# An antibody Fv against the S1 domain of polyribonucleotide nucleotidyltransferase

The starting design was a 229-residue antibody Fv set against the S1 motif domain of polyribonucleotide nucleotidyltransferase from Desulforamulus reducens. All structures and binding outcomes described here were computed, and none was measured.

Target sequence: GKLYNGKVTRVTDFGCFVEVIPGVMGLPGKEGLVHISQLAFQRVEKTEDIVKEGEVIAVKAIGYDQQGRLKLSKK

Starting design: VH: QVQLVQSGAEVKKPGSSVKVSCKASGYTFTKYNIHWVRQAPGQGLEWIGVIDPEDNLIAYNQKFKGRATITADKSTSTAYMELSSLRSEDTAVYYCARTKGTITFSNRLLAVWGQGTLVTVSS VL: QIQLTQSPSSLSASVGDRVTITCSASSSVGSIYWYQQKPGKAPKAWIYKTSNLQSGVPSRFSGSGSGTDYTLTISSLQPEDFATYYCQQAFGTESTFGGGTKVEIK

A model of the two together, with the target as the first chain:
């Protein structure tokens, strides 16, 4: 539930990768994925309609995927 | 010279599985999504799913979730689609296709197609 | 899941005719992609992002539309335009194709 600031490092068709700013809850510069389904409450056609590389956005951690990658949400 | 070359035709019995390969050449494999599409004889195109091979991110048509498995092998620049629990209605030509745009500069047109793989399911 | 309905399913027209094919989506899709397929061949990329012609596509082809309603138009049908045309949506990570429109010359 807590919000963290993160920098969008890369935009892809599946969502965006975000580097979470260090010093909060064991997330010291850790990269995670905001899946395109987690970018907004409405349906999102393309990731770049919502975010762009270099943007700082508020995200929350929602778990880890099968590869151990941090899952994030912008919702 | 961007090219997608698929494995050869297969004849399968109902209840079995098939795994179709799609070997990419002429470009950086990890920079583009690969889609899988099938076409039953005399029928239209049906989307199966997509893989981002750089990040190993996959989406499936819900119709095939639980039966289709899409994978990619970066070391051989090869994508795979496996379909299990085959039925006669799975008889189709299976295509792989690459997008026009990269995974970072989205253009989702399926610009490059493999030659197709006929899978026939009969007893 | 977004469904695409193409109309008509087939048509027959004379060389030189103006041909319009429609693609209607069950919900808004942002843009549509079009493919041409001839018998025994893989589909060919034709139009991307609704209105942009793929390299090598003749200028007699055009695409338009927005929201749920999209069209492909051939301004003056030529013998080489015999084919089936498919529309496709690619909203988010999902995709679907329309059922196809077979174009035959009278």
């Amino acid at each position: 539930g807590k919000l963290y600031n993160g920098k969008v490092t890369r935009v892809t068709d599946f969502g965006c990768f975000v580097e979470v700013i260090p010093g909060v809850m064991g997330l010291p510069g850790k990269e995670g994925l905001v899946h395109i389904s987690q970018l907004a409450f409405q349906r999102v056609e393309k990731t770049e309609d919502i975010v762009k590389e270099g943007e700082v956005i508020a995200v929350k951690a929602i778990g880890y995927d099968q590869q151990g990658r941090l899952k994030l949400s912008k919702k | 010279q961007v090219q997608l070359v698929q494995s050869g035709a297969e004849v399968k019995k109902p209840g079995s599985s098939v795994k179709v390969s799609c070997k990419a050449s002429g470009y950086t494999f990890t920079k583009y999504n690969i889609h899988w599409v099938r076409q039953a004889p005399g029928q239209g195109l049906e989307w199966i799913g997509v893989i981002d091979p750089e990040d190993n991110l996959i989406a499936y048509n819900q119709k095939f979730k639980g039966r289709a498995t899409i994978t990619a092998d970066k070391s051989t620049s090869t994508a795979y689609m496996e379909l299990s629990s085959l039925r006669s209605e799975d008889t189709a030509v299976y295509y792989c296709a690459r997008t026009k745009g990269t995974i970072t500069f989205s253009n989702r047109l399926l610009a490059v197609w493999g030659q197709g793989t006929l899978v026939t399911v009969s007893s | 899941q977004i469904q695409l309905t193409q109309s008509p399913s087939s048509l027959s027209a004379s060389v030189g005719d103006r041909v319009t094919i429609t693609c209607s989506a069950s919900s808004s899709v942002g843009s549509i992609y079009w493919y041409q397929q001839k018998p025994g061949k893989a589909p060919k990329a034709w139009i991307y992002k609704t209105s942009n012609l793929q390299s090598g596509v003749p200028s007699r082809f055009s695409g338009s539309g927005s929201g749920t309603d999209y069209t492909l138009t051939i301004s003056s049908l030529q013998p080489e335009d015999f084919a089936t045309y498919y529309c496709q949506q690619a909203f988010g990570t999902e995709s679907t194709f329309g059922g196809g429109t077979k174009v035959e010359i009278k």

Residues are numbered sequentially along each chain, not by an antibody convention.

The heavy chain gathered around the target loop bearing D13 and F14. Target D13 formed a salt bridge with heavy-chain R108, hydrogen bonds with heavy-chain N33 and S106, and a backbone-to-backbone hydrogen bond with heavy-chain I103. Target F14 lay against heavy-chain D52, L57 and A59 and light-chain T93. On the neighbouring strands, heavy-chain D55 met target R10, F17 and R69.

The light chain faced another loop. Its F91 rested on target R43, V44 and E45, while its S31 and G92 hydrogen-bonded to target E45.

Each trial was built on and compared with the best design so far, called the reference.

## Trial 1. Heavy-chain R108->G

Heavy-chain R108->G sent computed binding sharply down. In the reference, this CDR-H3 arginine formed a salt bridge with target D13 and a hydrogen bond to the backbone of target E45. The variant could not be placed reliably on the target, so its contacts were unknown. Glycine has neither the charge nor the reach of arginine, and the edit probably removed a link between the target's loops.

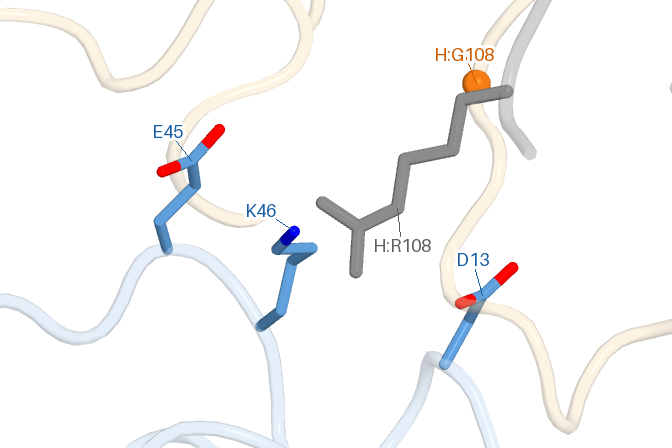
Heavy-chain R108->G laid onto the reference pose, with the old side chain in gray, the new residue in orange and target D13, E45 and K46 in blue. Each close-up shows one of several predicted models, with close polar atoms joined by dashes; the discussion ignores those that don't recur across predictions.

## Trial 2. Light-chain G92->D

With light-chain G92->D, computed binding fell steeply. The glycine, in CDR-L3, had paired its backbone with that of target E45. No dependable pose emerged for the aspartate variant. A side chain may have crowded this close approach, and a negative charge beside target E45 could have added repulsion.

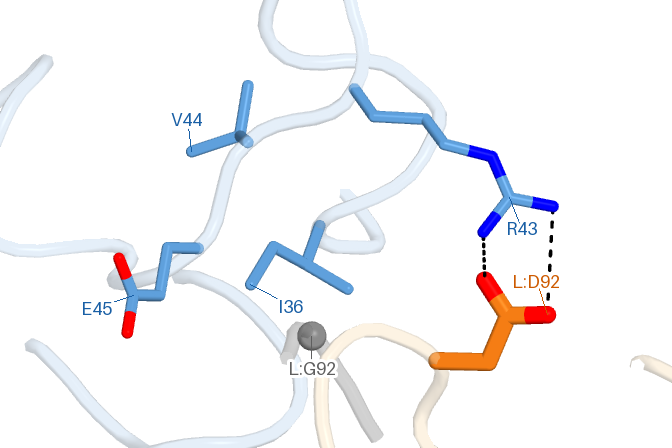
Light-chain G92->D with target I36, R43, V44 and E45.

## Trial 3. Light-chain F91->H

Computed binding went down after light-chain F91->H. Histidine lay against target R43, V44 and E45, just as phenylalanine had at this CDR-L3 position, so the contacts alone did not explain the loss. The smaller, more polar ring may have covered the loop less well without gaining a hydrogen bond in return.

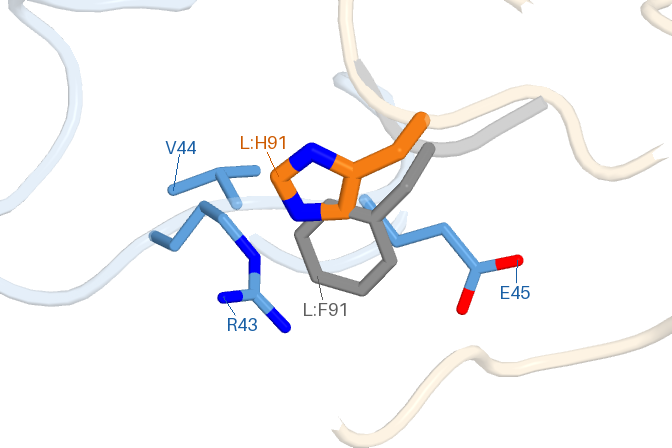
Light-chain F91->H beside target R43, V44 and E45.

## Trial 4. Heavy-chain D55->E

Heavy-chain D55->E raised computed binding, and the variant became the reference. The CDR-H2 aspartate had formed a salt bridge with target R10, rested on target F17 and made a backbone hydrogen bond to target R69. Glutamate kept all of these and added a salt bridge with target R69, although heavy-chain T104 lost its contact with target R10. The extra methylene group probably let the same negative charge reach both arginines.

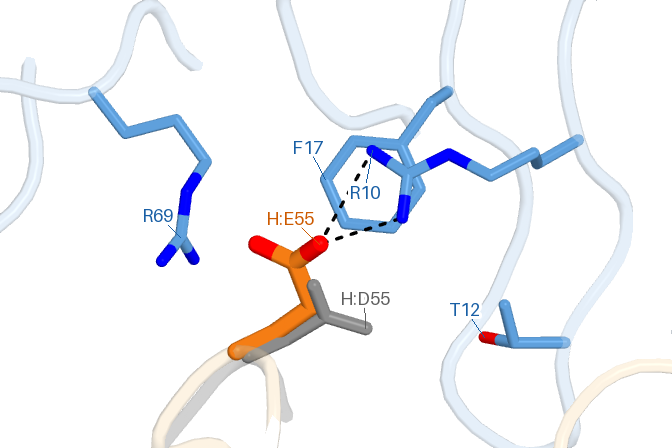
Heavy-chain D55->E among target R10, T12, F17 and R69.

## Trial 5. Heavy-chain S106->D

Heavy-chain S106->D brought computed binding far down. The serine hydroxyl in CDR-H3 had hydrogen-bonded to target D13, and the variant's placement was too uncertain to assign new contacts. A charged aspartate side chain cannot donate that bond, so the edit likely exchanged a partner for target D13 for a group that repelled it.

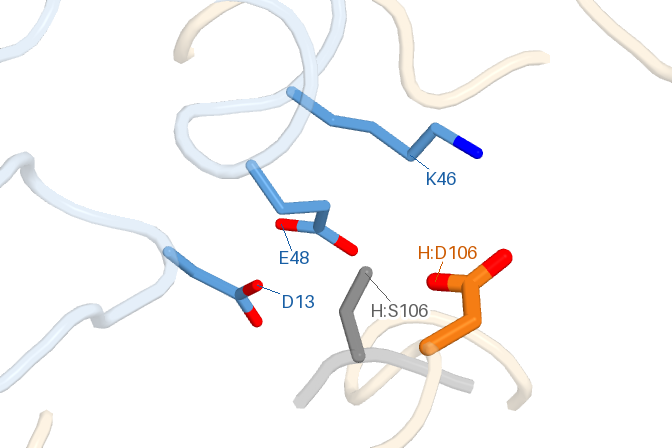
Heavy-chain S106->D superimposed on the reference pose, with target D13, K46 and E48.

## Trial 6. Light-chain A90->F

Computed binding went up with light-chain A90->F, which was carried forward alongside heavy-chain E55. Both alanine and phenylalanine only grazed target E45 from this CDR-L3 position. Elsewhere, light-chain G92 gained a backbone-to-backbone hydrogen bond with target V44, and heavy-chain R108 lost its bond to the backbone of target E45. Direct contact did not account for the gain; the larger side chain may instead have supported the shape of the binder's loop.

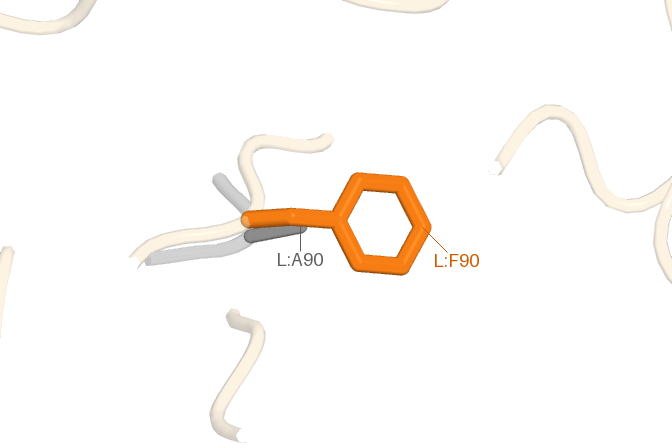
Light-chain A90->F, with no target residue near enough to be drawn.

## Trial 7. Heavy-chain N33->H

After heavy-chain N33->H, computed binding dropped far below that of the reference. The CDR-H1 asparagine had hydrogen-bonded to target D13, whereas histidine merely leaned on target D13 and F14. The backbone bond between light-chain G92 and target V44 also disappeared. Histidine can donate hydrogen bonds, but its ring apparently lacked the geometry to replace the amide here.

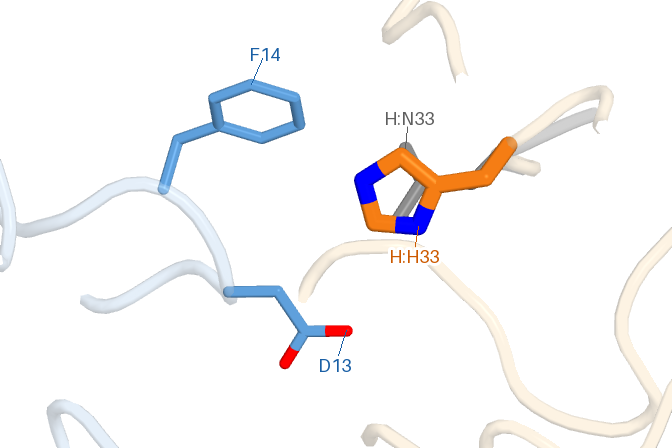
Heavy-chain N33->H next to target D13 and F14.

## Trial 8. Heavy-chain F105->T

Heavy-chain F105->T left computed binding about level, and the edit was not kept. Neither residue made lasting contact with the target from this CDR-H3 position, which may explain why so different a side chain was tolerated. The neighbouring heavy-chain S106 switched its hydrogen bond from target D13 to target E48, trading one acidic partner for another.

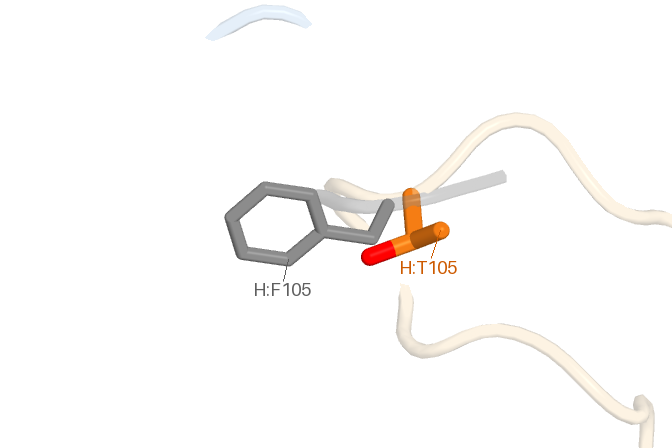
Heavy-chain F105->T, with no target residue close enough to appear.

## Trial 9. Light-chain F91->Q

Computed binding held roughly steady with light-chain F91->Q, so the reference stood. In that reference, phenylalanine covered target R43, V44 and E45 and also made a backbone hydrogen bond to target R43. Glutamine gave up that bond and the contact with target V44, but hydrogen-bonded to target E45. Heavy-chain R108 also regained its bond to the backbone of target E45. The polar gains plausibly offset the losses.

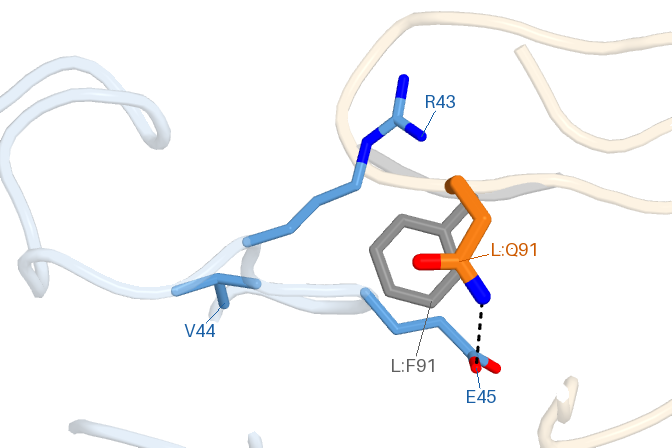
Light-chain F91->Q with target R43, V44 and E45.

## Trial 10. Heavy-chain R108->Y

Heavy-chain R108->Y produced a large fall in computed binding. Arginine had both lain against target D13 and formed a salt bridge with it, while the tyrosine variant gave no trustworthy pose. Since a bulky neutral residue fared badly here, as glycine had, size alone seemed insufficient. The position probably depended on a positive charge at the end of a long, flexible side chain.

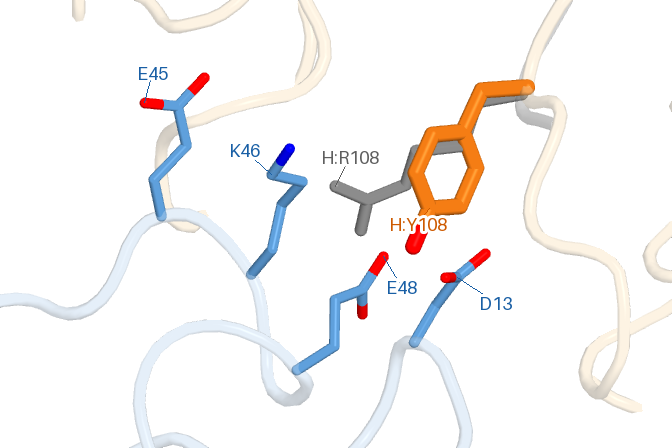
Heavy-chain R108->Y overlaid on the reference pose, with target D13, E45, K46 and E48.

## Trial 11. Light-chain F91->W

With light-chain F91->W, computed binding was essentially unchanged, and phenylalanine stayed. Tryptophan covered the same stretch of target R43, V44 and E45. In place of the earlier backbone hydrogen bond, its side chain bonded to the backbone of target R43. The site apparently had room for a larger ring but did not reward it.

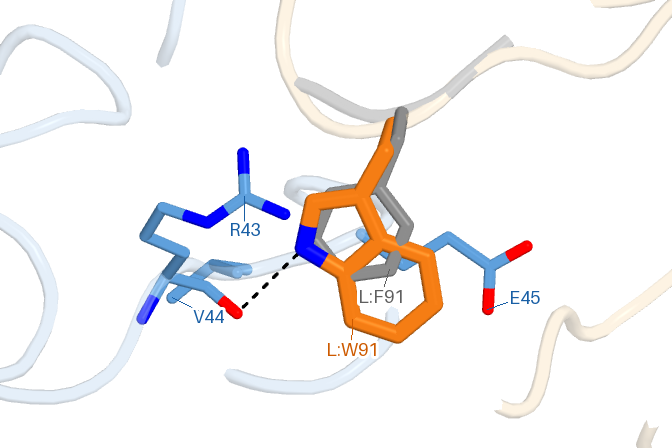
Light-chain F91->W alongside target R43, V44 and E45.

## Trial 12. Heavy-chain N33->E

Computed binding went down heavily with heavy-chain N33->E. The edit removed the amide that had hydrogen-bonded to target D13, and the resulting complex could not be modelled with confidence. Glutamate would probably have put like charges close together. Both it and histidine are also larger than asparagine, suggesting that the position suited a compact, neutral donor.

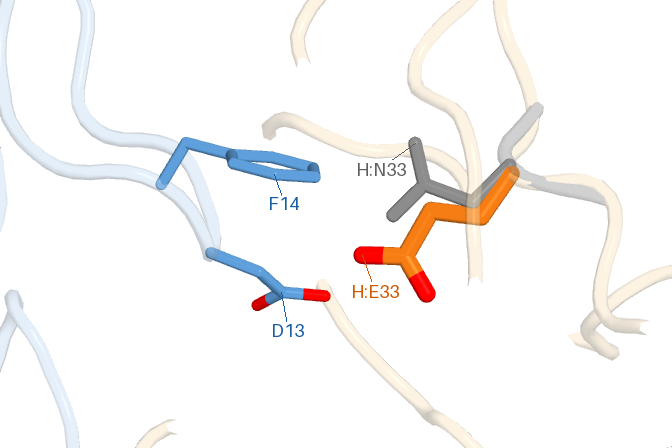
Heavy-chain N33->E laid onto the reference pose, near target D13 and F14.

## Trial 13. Light-chain G92->K

Light-chain G92->K lowered computed binding by a wide margin. Glycine had paired with the backbones of target V44 and E45. Lysine kept only the bond to target E45 and lay against target I36 and V44, while light-chain S28 gained a backbone hydrogen bond to target R43. These changes did not readily explain so large a drop. With both an acidic and a basic replacement faring badly, the loop may have needed the small size or backbone freedom of glycine.

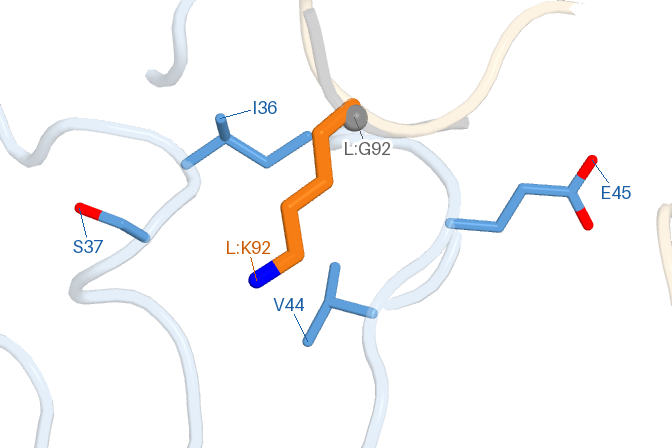
Light-chain G92->K with target I36, S37, V44 and E45.

## Trial 14. Heavy-chain L57->F

Heavy-chain L57->F drove computed binding strongly down. The CDR-H2 leucine had nestled against target F14 and L33. Phenylalanine touched these and also target F17 and R69, and heavy-chain R108 recovered its bond to the backbone of target E45. The broader contact gave no obvious reason for the loss, though a rigid, flat ring may have fitted poorly in a space suited to branched leucine.

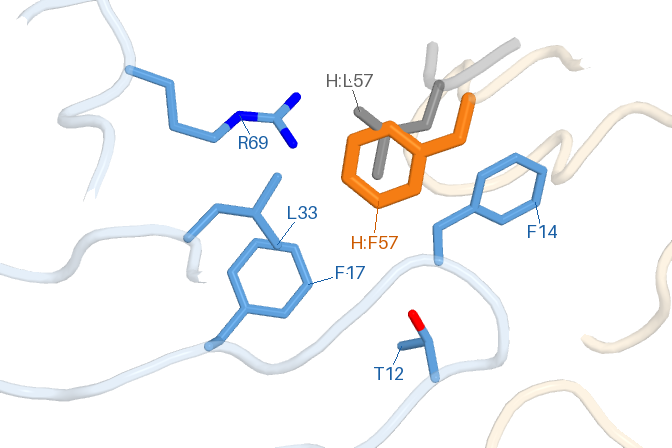
Heavy-chain L57->F among target T12, F14, F17, L33 and R69.

## Trial 15. Heavy-chain L57->Y

Following heavy-chain L57->Y, computed binding fell sharply. There was no reliable pose to show what replaced leucine's contacts with target F14 and L33. Tyrosine adds a hydroxyl to the ring of phenylalanine, and the similar outcomes pointed to aromatic bulk or shape as the likely shared problem.

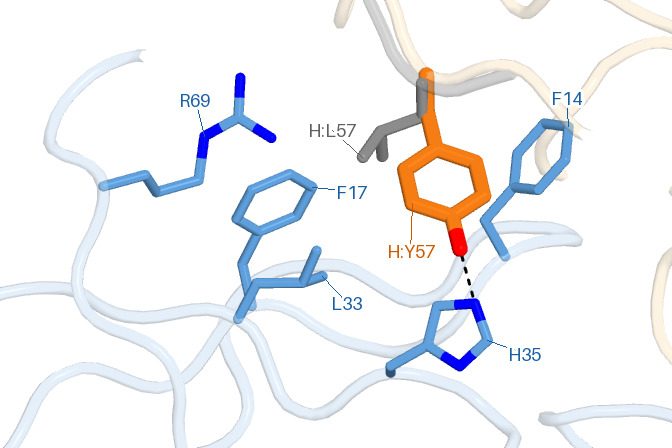
Heavy-chain L57->Y superimposed on the reference pose, with target F14, F17, L33, H35 and R69.

## Trial 16. Light-chain G30->S

Light-chain G30->S moved computed binding up, and the edit joined the reference. The CDR-L1 glycine had offered only a backbone hydrogen bond to target E45. Serine kept it and added hydrogen bonds to target E45 and K46. A hydroxyl can both donate and accept, which suits an acid and a lysine lying side by side. That gain appeared to outweigh the loss of the backbone bond between light-chain G92 and target V44.

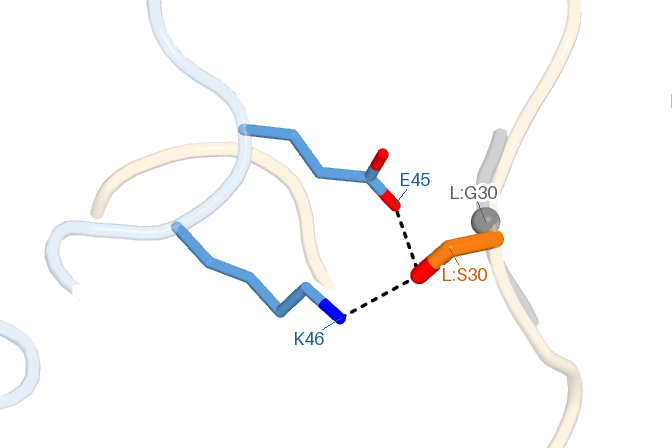
Light-chain G30->S beside target E45 and K46.

## Trial 17. Light-chain T93->L

Computed binding hardly moved with light-chain T93->L, and the reference kept threonine. At this CDR-L3 position, threonine had rested on target F14, while leucine reached target D13 and I36 as well. Any benefit from the added nonpolar contact may have been cancelled by bringing a hydrocarbon side chain up to the charged target D13.

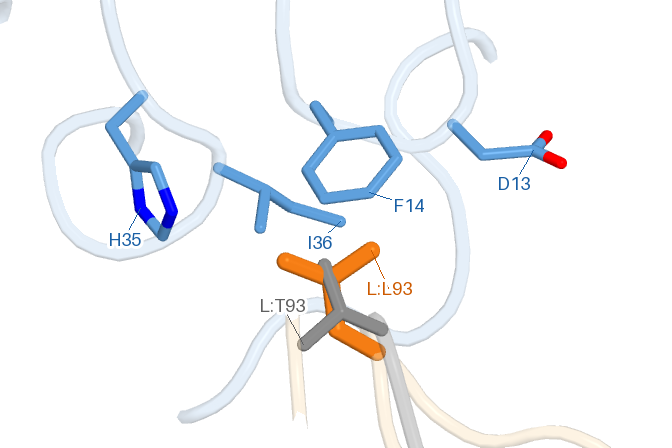
Light-chain T93->L with target D13, F14, H35 and I36.

## The final design

The best design was the variant from trial 16, carrying heavy-chain D55->E + light-chain A90->F + light-chain G30->S. Its computed binding was far above that of the starting design, and its interface was predicted with confidence.

Final design: VH: QVQLVQSGAEVKKPGSSVKVSCKASGYTFTKYNIHWVRQAPGQGLEWIGVIDPEENLIAYNQKFKGRATITADKSTSTAYMELSSLRSEDTAVYYCARTKGTITFSNRLLAVWGQGTLVTVSS VL: QIQLTQSPSSLSASVGDRVTITCSASSSVSSIYWYQQKPGKAPKAWIYKTSNLQSGVPSRFSGSGSGTDYTLTISSLQPEDFATYYCQQFFGTESTFGGGTKVEIK

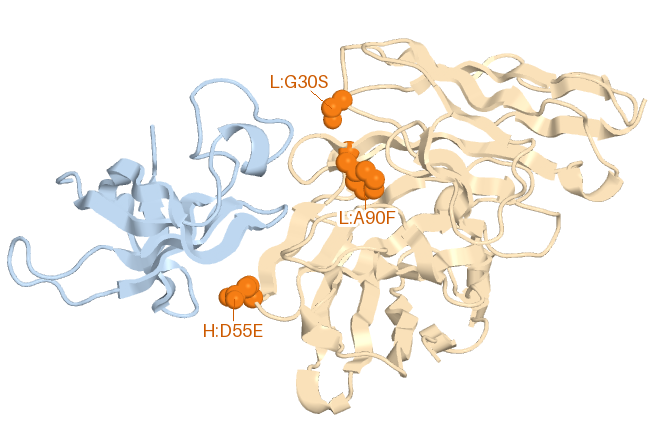
The whole final complex, with the target in pale blue, the binder in pale orange and the side chains that differ from the start as orange spheres.

## What this target wants from a binder

Around target D13, the predictions favored a positive charge and compact hydrogen-bond donors, supplied by heavy-chain R108, N33 and S106. Negative charge belonged opposite target R10 and R69, where glutamate at heavy-chain 55 did better than the shorter aspartate. Against target F14 and L33, the preferred side chain was the aliphatic heavy-chain L57.

Along the target loop from R43 to K46, the predictions favored glycine at light-chain 92 for backbone pairing and a small hydroxyl side chain at light-chain 30. Phenylalanine did better than alanine at light-chain 90, probably indirectly. Light-chain 91 accepted phenylalanine, tryptophan or glutamine, though histidine did worse in an earlier reference. Heavy-chain 105 and light-chain 93 each tolerated the one replacement tried.

The changes to avoid, by these predictions, were acids facing target D13, histidine at heavy-chain 33, loss of heavy-chain R108, aromatic rings at heavy-chain 57 and charged side chains at light-chain 92. Touching more of the target did not by itself raise computed binding; matching its charges and hydrogen-bonding groups with side chains of suitable size was the better guide.